Target, a ribosomal subunit interface protein: MEIKTTGFDVLNEQDRKDFEKLSNEYSEKLLRKLKNISSLAIHLKDYSKEGKRSKYSIHARVLAPTKRDFKAEAFDWDFKRTLHKVFKKLENEIEHEFHASDEHKR

Starting antibody Fv: VH: QVQLQESGPGLVKPSQTLSLSCTVSGGSISDDDYYWSWIRQYPGKGLEWIGYIDVFELTNYNPSLKSRITISQHTSENQFSLKLNSVTVADTAVYYCARADTRGILGPTIDIWGQGTMVTVSS VL: QSVLTQPPSASGSPGQSVTISCTGTSSDVEYFNGVSWYQHHPGKAPKLIISEDSKRPSGVPDRFSGSKSGNTASLTVSGLQAEDEAEYYCSSLIGPYTHVFGGGTKLTVL

Here is the predicted structure of the unmutated complex.
């Protein structure tokens, strides 16, 4: 699985370690549902004023080999909370697709 | 409507651990739009924010108390708790649990408080 | 030592208006964002009456209003009633999640 990040220039070393840890943990969960993932793309926007306080926007996209594409975005004042939120929304998108797909099978 | 209610002992001896619980009703402690805080009010004085926990088990503590605090959540009981170690008379206060809404455009806001519980530290 | 300064007391007669100030410390306040105001009657839960400088939550009478200019936030209570007699606290943030409170203002209705 390829992980692509954009907008991470504003993050400190601890935030990048937190991202690596959380993305690995959530990737394991996503792989159990999707069998395979081609890529995970994460785009971060930071609305900070001169580094005093930040509000984060994270857009995440998971691409599966079957052309299935799952997207989520989240906002928070805390980077780790924003990461957790966006990954949980991705999990929910995948879960809803599994249940909807099962119900439509004939 | 969401309501918060503190519970715990009203009297604790010096050097012991203060343990409080907060029960949330009418809402879910697992809602990721919120975090769950403890705040205390000294007799005849102002308010001091103690810290919070959220559904992701992320905690943040007041630096002046950080070494003595543990905030935990108990999702099955829809509760969260405060432990404050090694208490002294200076920890005598009314303790409030509270909810903070993270969705505001100017920052998180504490929007719902419990009624408070008086804790006296005395031998 | 609060980073937010409020007068210790304020008073007004029924039907009049009272303004309570909340001033951030002048030289070292990192930022002074999202001011909230709480009404606290002794023995009861504090109640949020103003958030985000001027926003009034549902159920709060429109005679409560908030404003902010520079490092000073203001709570105005118009049409003063006996039930408005309470302690009032301002609150703001230092950093993304550290809440700070003013020392409180005891409002007396004469």

The site was largely basic: a target helix carrying Lys80, Arg81, His84, Lys85 and Lys88, strand residue Asp76, and loops carrying Gly51, Lys52, Arg53, Lys55, Trp77 and Asp78. The heavy chain covered the helix, and both chains reached target Arg53 and Trp77.

Numbering is sequential along each chain. All structures and binding effects described here were computed, not measured.

## Design 1

Heavy-chain L58W and G104S were combined with light-chain Y31R. Leu58 had rested against target Lys80, Arg81 and His84, Gly104's backbone had hydrogen-bonded to target Trp77, and Tyr31 had no stable partner. The design ranked lower than the start. In a shifted pose, Trp58 kept only Arg81 and Ser104 bonded to target Lys55. The indole may have been too bulky.

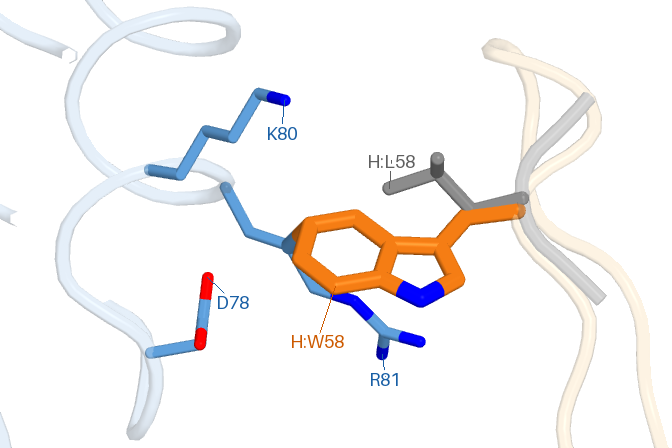
Heavy-chain L58W (old side chain gray, new orange) with target Asp78, Lys80 and Arg81 (blue), the old binder overlaid on the new pose. The close-ups each come from a single predicted structure, whose polar contacts are dashed; a bond that most other predictions lack is treated as absent in the text.

## Design 2

Heavy-chain I105E replaced a CDR-H3 residue that grazed target Lys55 and Trp77. Computed binding held level, and the start remained the incumbent. Glu105 only brushed Trp77, suggesting a peripheral position that tolerated charge.

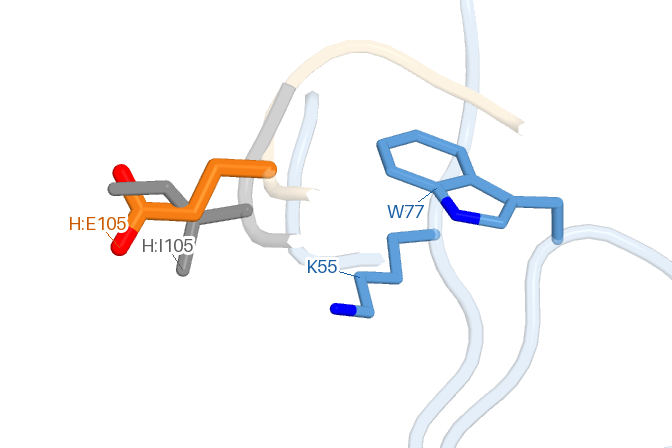
Heavy-chain I105E with target Lys55 and Trp77.

## Design 3

The light chain received E30W, N33K and P96W. Asn33 had touched target Arg53, Pro96 target Trp77, and Glu30 nothing consistently. Computed binding went down sharply. Trp96 still met Trp77, but neither Trp30 nor Lys33 found a steady partner. Arg53 may have repelled the lysine.

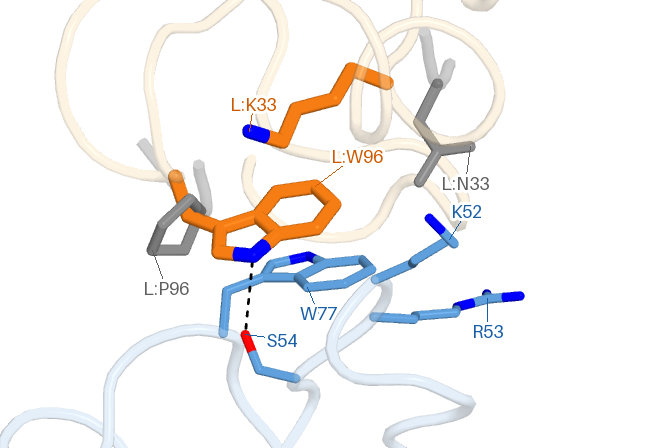
Light-chain P96W and N33K with target Arg53 and Trp77.

## Design 4

Heavy-chain L58P, T102I and G104D altered Leu58's helix contact, Thr102's hydrogen bond to target Arg81, and the glycine bonded to target Trp77. The set was predicted to impair binding severely. No reliable pose emerged; adding proline and removing glycine could both have strained the loops.

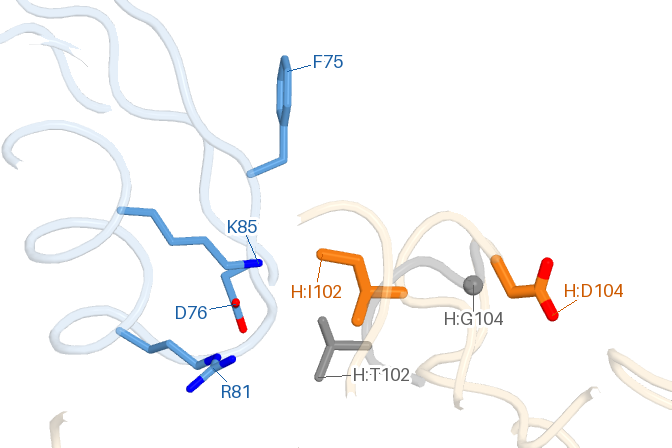
Heavy-chain T102I and G104D with target Asp76 and Arg81.

## Design 5

Heavy-chain G107V and P108F came with light-chain Y31W. Gly107 had skimmed target Arg53 and Trp77, Pro108 had leaned on Trp77, and Tyr31 lacked a regular contact. This design ranked far lower and could not be placed confidently. Larger residues perhaps distorted the glycine-proline segment of CDR-H3.

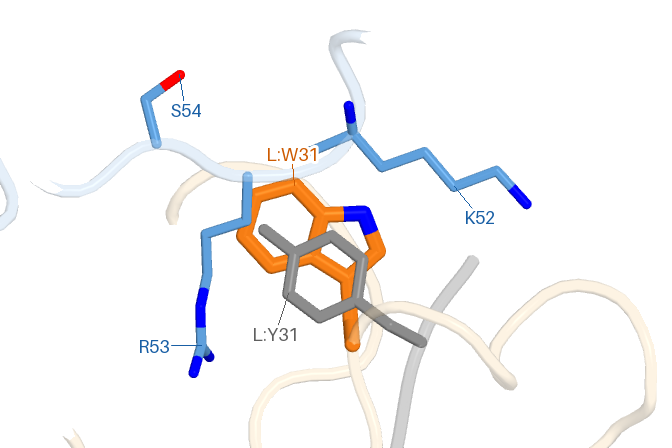
Light-chain Y31W, overlaid on the earlier pose, with target Lys52, Arg53 and Ser54.

## Design 6

Heavy-chain P108D alone replaced the proline lying against target Trp77. It was expected to reduce affinity. Asp108 formed a salt bridge with target Lys55, but the pose moved and heavy-chain Asp32 lost its helix contacts. New charge pairs apparently did not repay the lost packing.

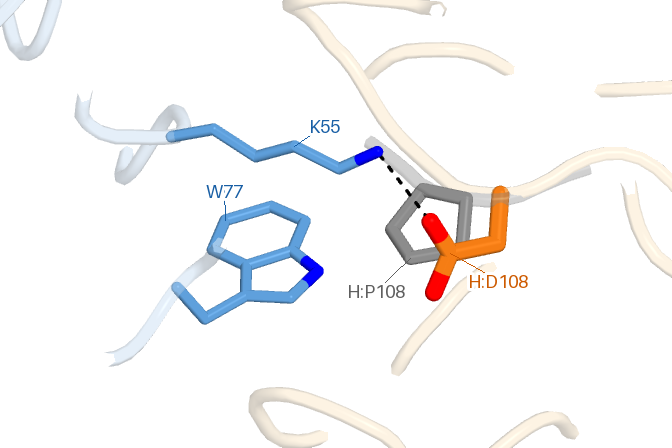
Heavy-chain P108D with target Lys55 and Trp77, the old binder overlaid on the new pose.

## Design 7

Heavy-chain D54Y and L58K joined light-chain Y31A. Asp54 had formed a salt bridge with target Arg81, Leu58 had lain along the helix, and Tyr31 was unengaged. Computed binding fell steeply, leaving no dependable pose. Removing an acid and adding a lysine plausibly suited the basic helix poorly.

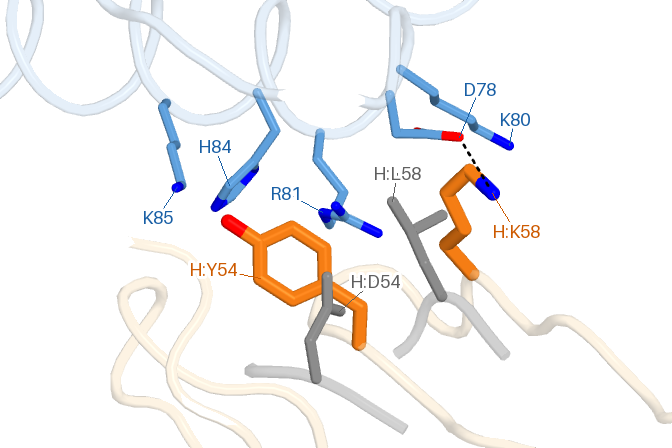
Heavy-chain L58K and D54Y with target Lys80, Arg81 and His84.

## Design 8

Heavy-chain D54A removed just the CDR-H2 carboxylate paired with target Arg81. This was predicted to impair binding greatly. The pose became uncertain, suggesting that the salt bridge anchored the complex.

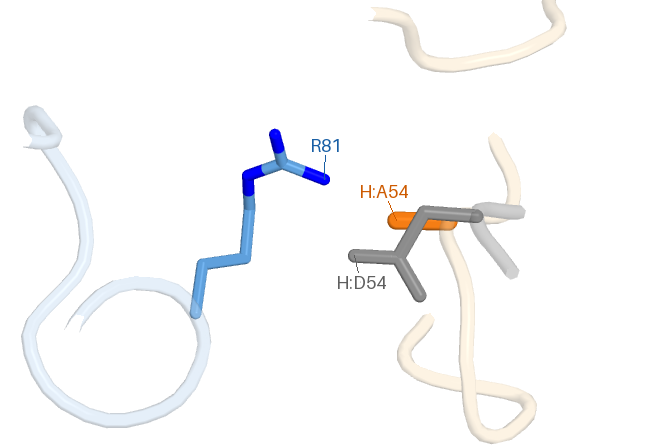
Heavy-chain D54A, overlaid on the earlier pose, with target Arg81.

## Design 9

Light-chain Y97K replaced a CDR-L3 tyrosine that scarcely reached target Asp78. The change was expected to enhance affinity, and the design became the incumbent. Lys97 lay against Asp78 and formed a salt bridge, probably benefiting from one of the site's few acids.

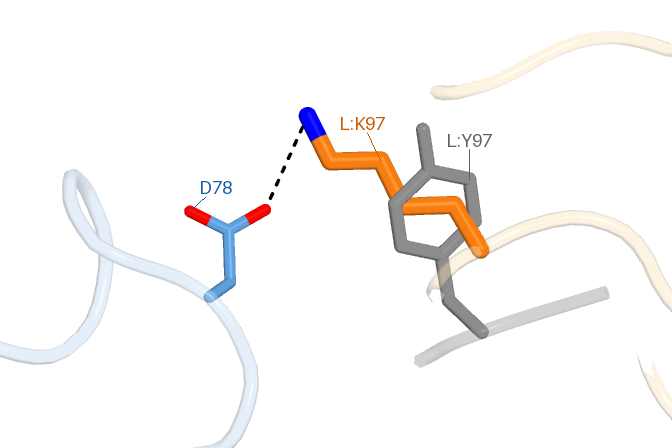
Light-chain Y97K with target Asp78.

## Design 10

Heavy-chain D32S and D54L accompanied light-chain G95R. Both aspartates had engaged target Arg81, Asp32 also touching Lys85, while Gly95 had no lasting contact. The design ranked far below the incumbent. The antibody relocated, with Ser32 on target Thr6 and Leu54 on target His43 and His59; Arg95 stayed free. Losing Asp54 was again the likeliest cause.

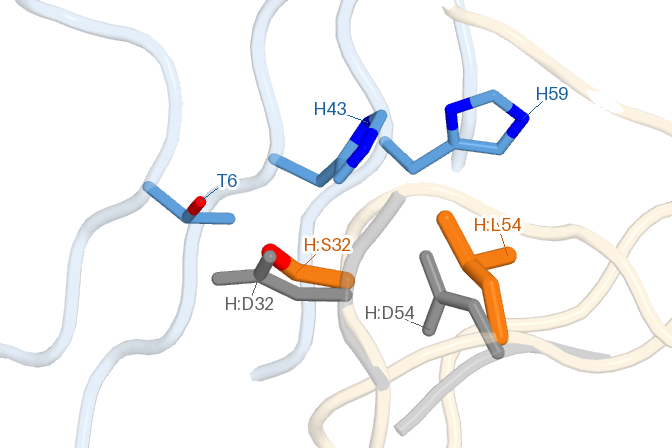
Heavy-chain D32S and D54L with target Thr6, His43 and His59, the old binder overlaid on the new pose.

## Design 11

Heavy-chain F56G removed a ring that covered target His84, Lys85 and Lys88. Computed binding dropped a long way, and no trustworthy pose remained. Glycine presumably could not replace the packing against histidine and the lysines' hydrocarbon stems.

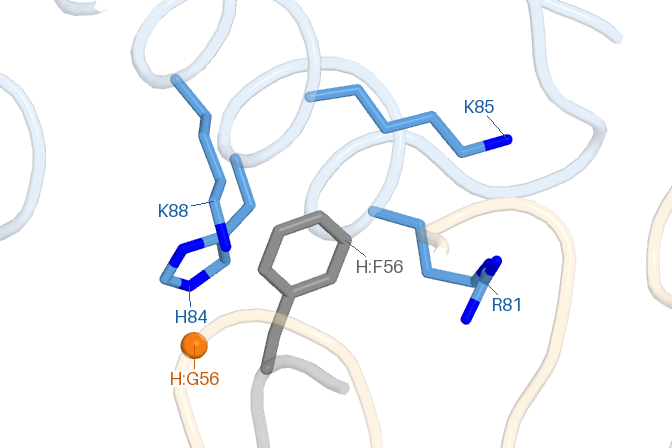
Heavy-chain F56G with target His84, Lys85 and Lys88.

## Design 12

The heavy chain took D32N, Y34F and F56Y. Asp32 had contacted target Arg81 and Lys85, Tyr34 had grazed Arg81, and Phe56 had spanned His84, Lys85 and Lys88. The combination ranked lower. Asn32 and Phe34 preserved their contacts, but Tyr56 lost Lys88. That loss, or reduced negative charge, may have been responsible.

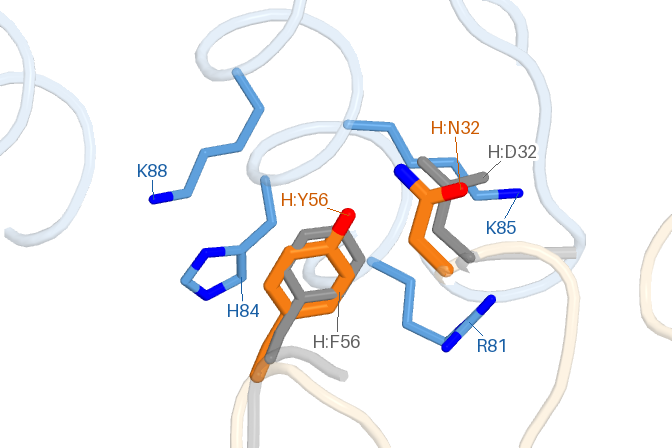
Heavy-chain F56Y and D32N with target Arg81, His84, Lys85 and Lys88.

## Design 13

Heavy-chain L106G and P108I were paired with light-chain K97N. Leu106 had brushed target Trp77, Pro108 had rested on it, and Lys97 had bridged to target Asp78. Predicted affinity hardly moved, so the incumbent stayed. The bridge and position 108's packing disappeared, while Gly106's backbone bonded to target Arg53 and light-chain Glu30 and Tyr31 met target Lys52. Gains may have offset losses.

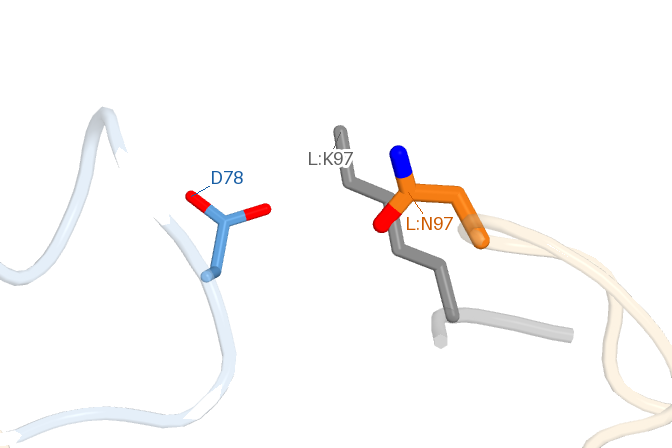
Light-chain K97N with target Asp78.

## Design 14

Heavy-chain D33E, L58I and I105E came together. Asp33 had skimmed target Arg81 and Lys85, Leu58 had pressed on Lys80 and Arg81, and Ile105 had grazed Trp77. Computed binding went up, and all three entered the incumbent. Ile58 kept both partners, the glutamates stayed marginal, and light-chain Leu93 gained target Arg53. These contacts explained little, though extra negative charge may have suited the site.

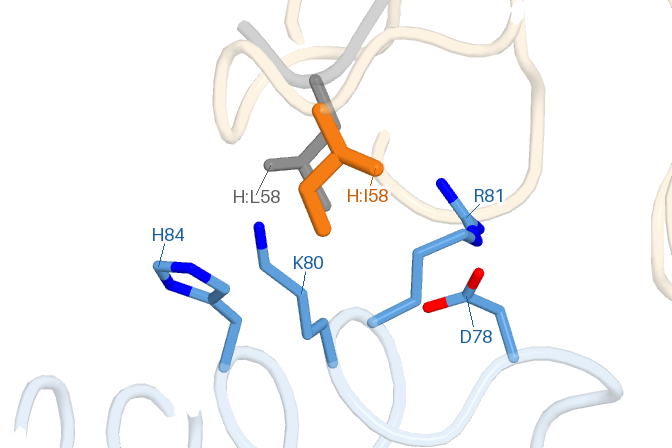
Heavy-chain L58I with target Lys80 and Arg81.

## Design 15

Heavy-chain D32E and Y34L were tried with light-chain E30D. Asp32 had engaged target Arg81 and Lys85, Tyr34 had brushed Arg81, and Glu30 had skirted target Gly51 and Lys52. The design ranked about level and was not kept. Glu32 lost Lys85 but retained its bond to Arg81, presumably because that used the backbone. Leu34 and Asp30 remained peripheral.

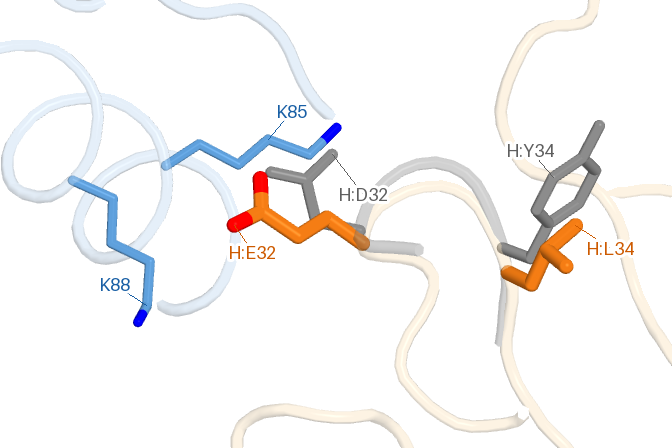
Heavy-chain D32E and Y34L with target Lys85 and Lys88.

## Design 16

Light-chain Y31E replaced a tyrosine that by now lay against target Arg53. Predicted binding was essentially unchanged, and the incumbent stood. Glu31 touched target Gly51 instead, apparently an even trade with no new salt bridge.

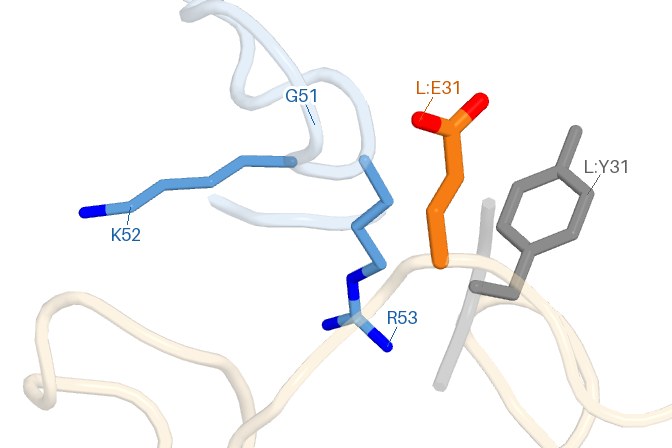
Light-chain Y31E with target Gly51, Lys52 and Arg53.

## Design 17

Heavy-chain E33D, a reversion, came with light-chain L93W and G95N. Glu33 had grazed target Arg81; Leu93 had rested on target Arg53, which Gly95 just reached. The set was predicted to improve binding and was carried forward. Trp93 lay on Arg53, light-chain Pro96 gained a backbone hydrogen bond to it, and Asp33 and Asn95 stayed marginal. Heavy-chain Tyr35 and Phe56 added helix packing, while light-chain Lys97 lost its salt bridge. An indole against arginine could have helped, though no design isolated it.

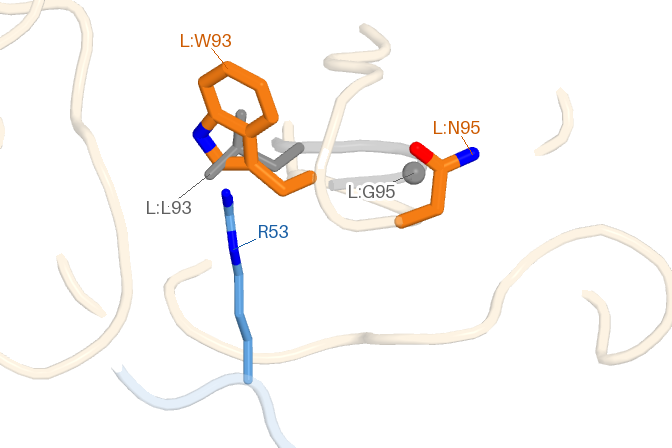
Light-chain L93W and G95N with target Arg53.

## The resulting antibody

Design 17 was the best overall, ranking far above the start with a confidently predicted interface. It carried heavy-chain L58I and I105E and light-chain L93W, G95N and Y97K.

Final sequence: VH: QVQLQESGPGLVKPSQTLSLSCTVSGGSISDDDYYWSWIRQYPGKGLEWIGYIDVFEITNYNPSLKSRITISQHTSENQFSLKLNSVTVADTAVYYCARADTRGELGPTIDIWGQGTMVTVSS VL: QSVLTQPPSASGSPGQSVTISCTGTSSDVEYFNGVSWYQHHPGKAPKLIISEDSKRPSGVPDRFSGSKSGNTASLTVSGLQAEDEAEYYCSSWINPKTHVFGGGTKLTVL

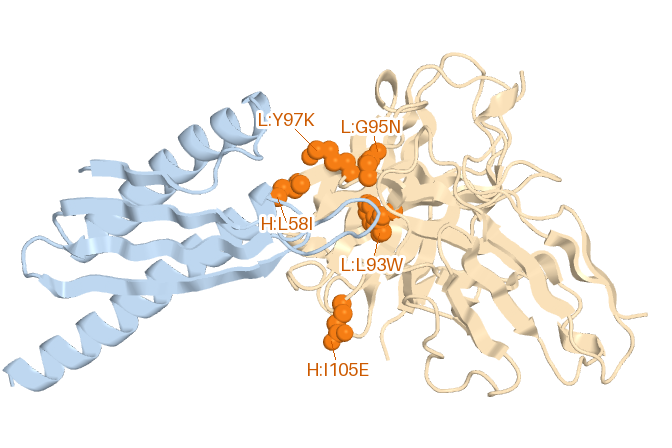
The final complex, target pale blue and antibody pale orange, with side chains that differ from the start as orange spheres.

At the target helix, the predictions favored heavy-chain Asp54 paired with Arg81, Phe56 across His84, Lys85 and Lys88, and an aliphatic residue at position 58. At target Trp77 they favored nonpolar heavy-chain Pro108 over aspartate. On the light chain, they favored lysine at 97 near target Asp78, although its bridge did not persist, and, less certainly, tryptophan at 93 against target Arg53.

They argued against removing heavy-chain Asp54 or Phe56. Tryptophan, proline or lysine at heavy-chain 58 and lysine at light-chain 33 also appeared in lower-ranked designs, but only alongside other changes. Single acids added at peripheral positions brought no predicted gain, despite the basic site.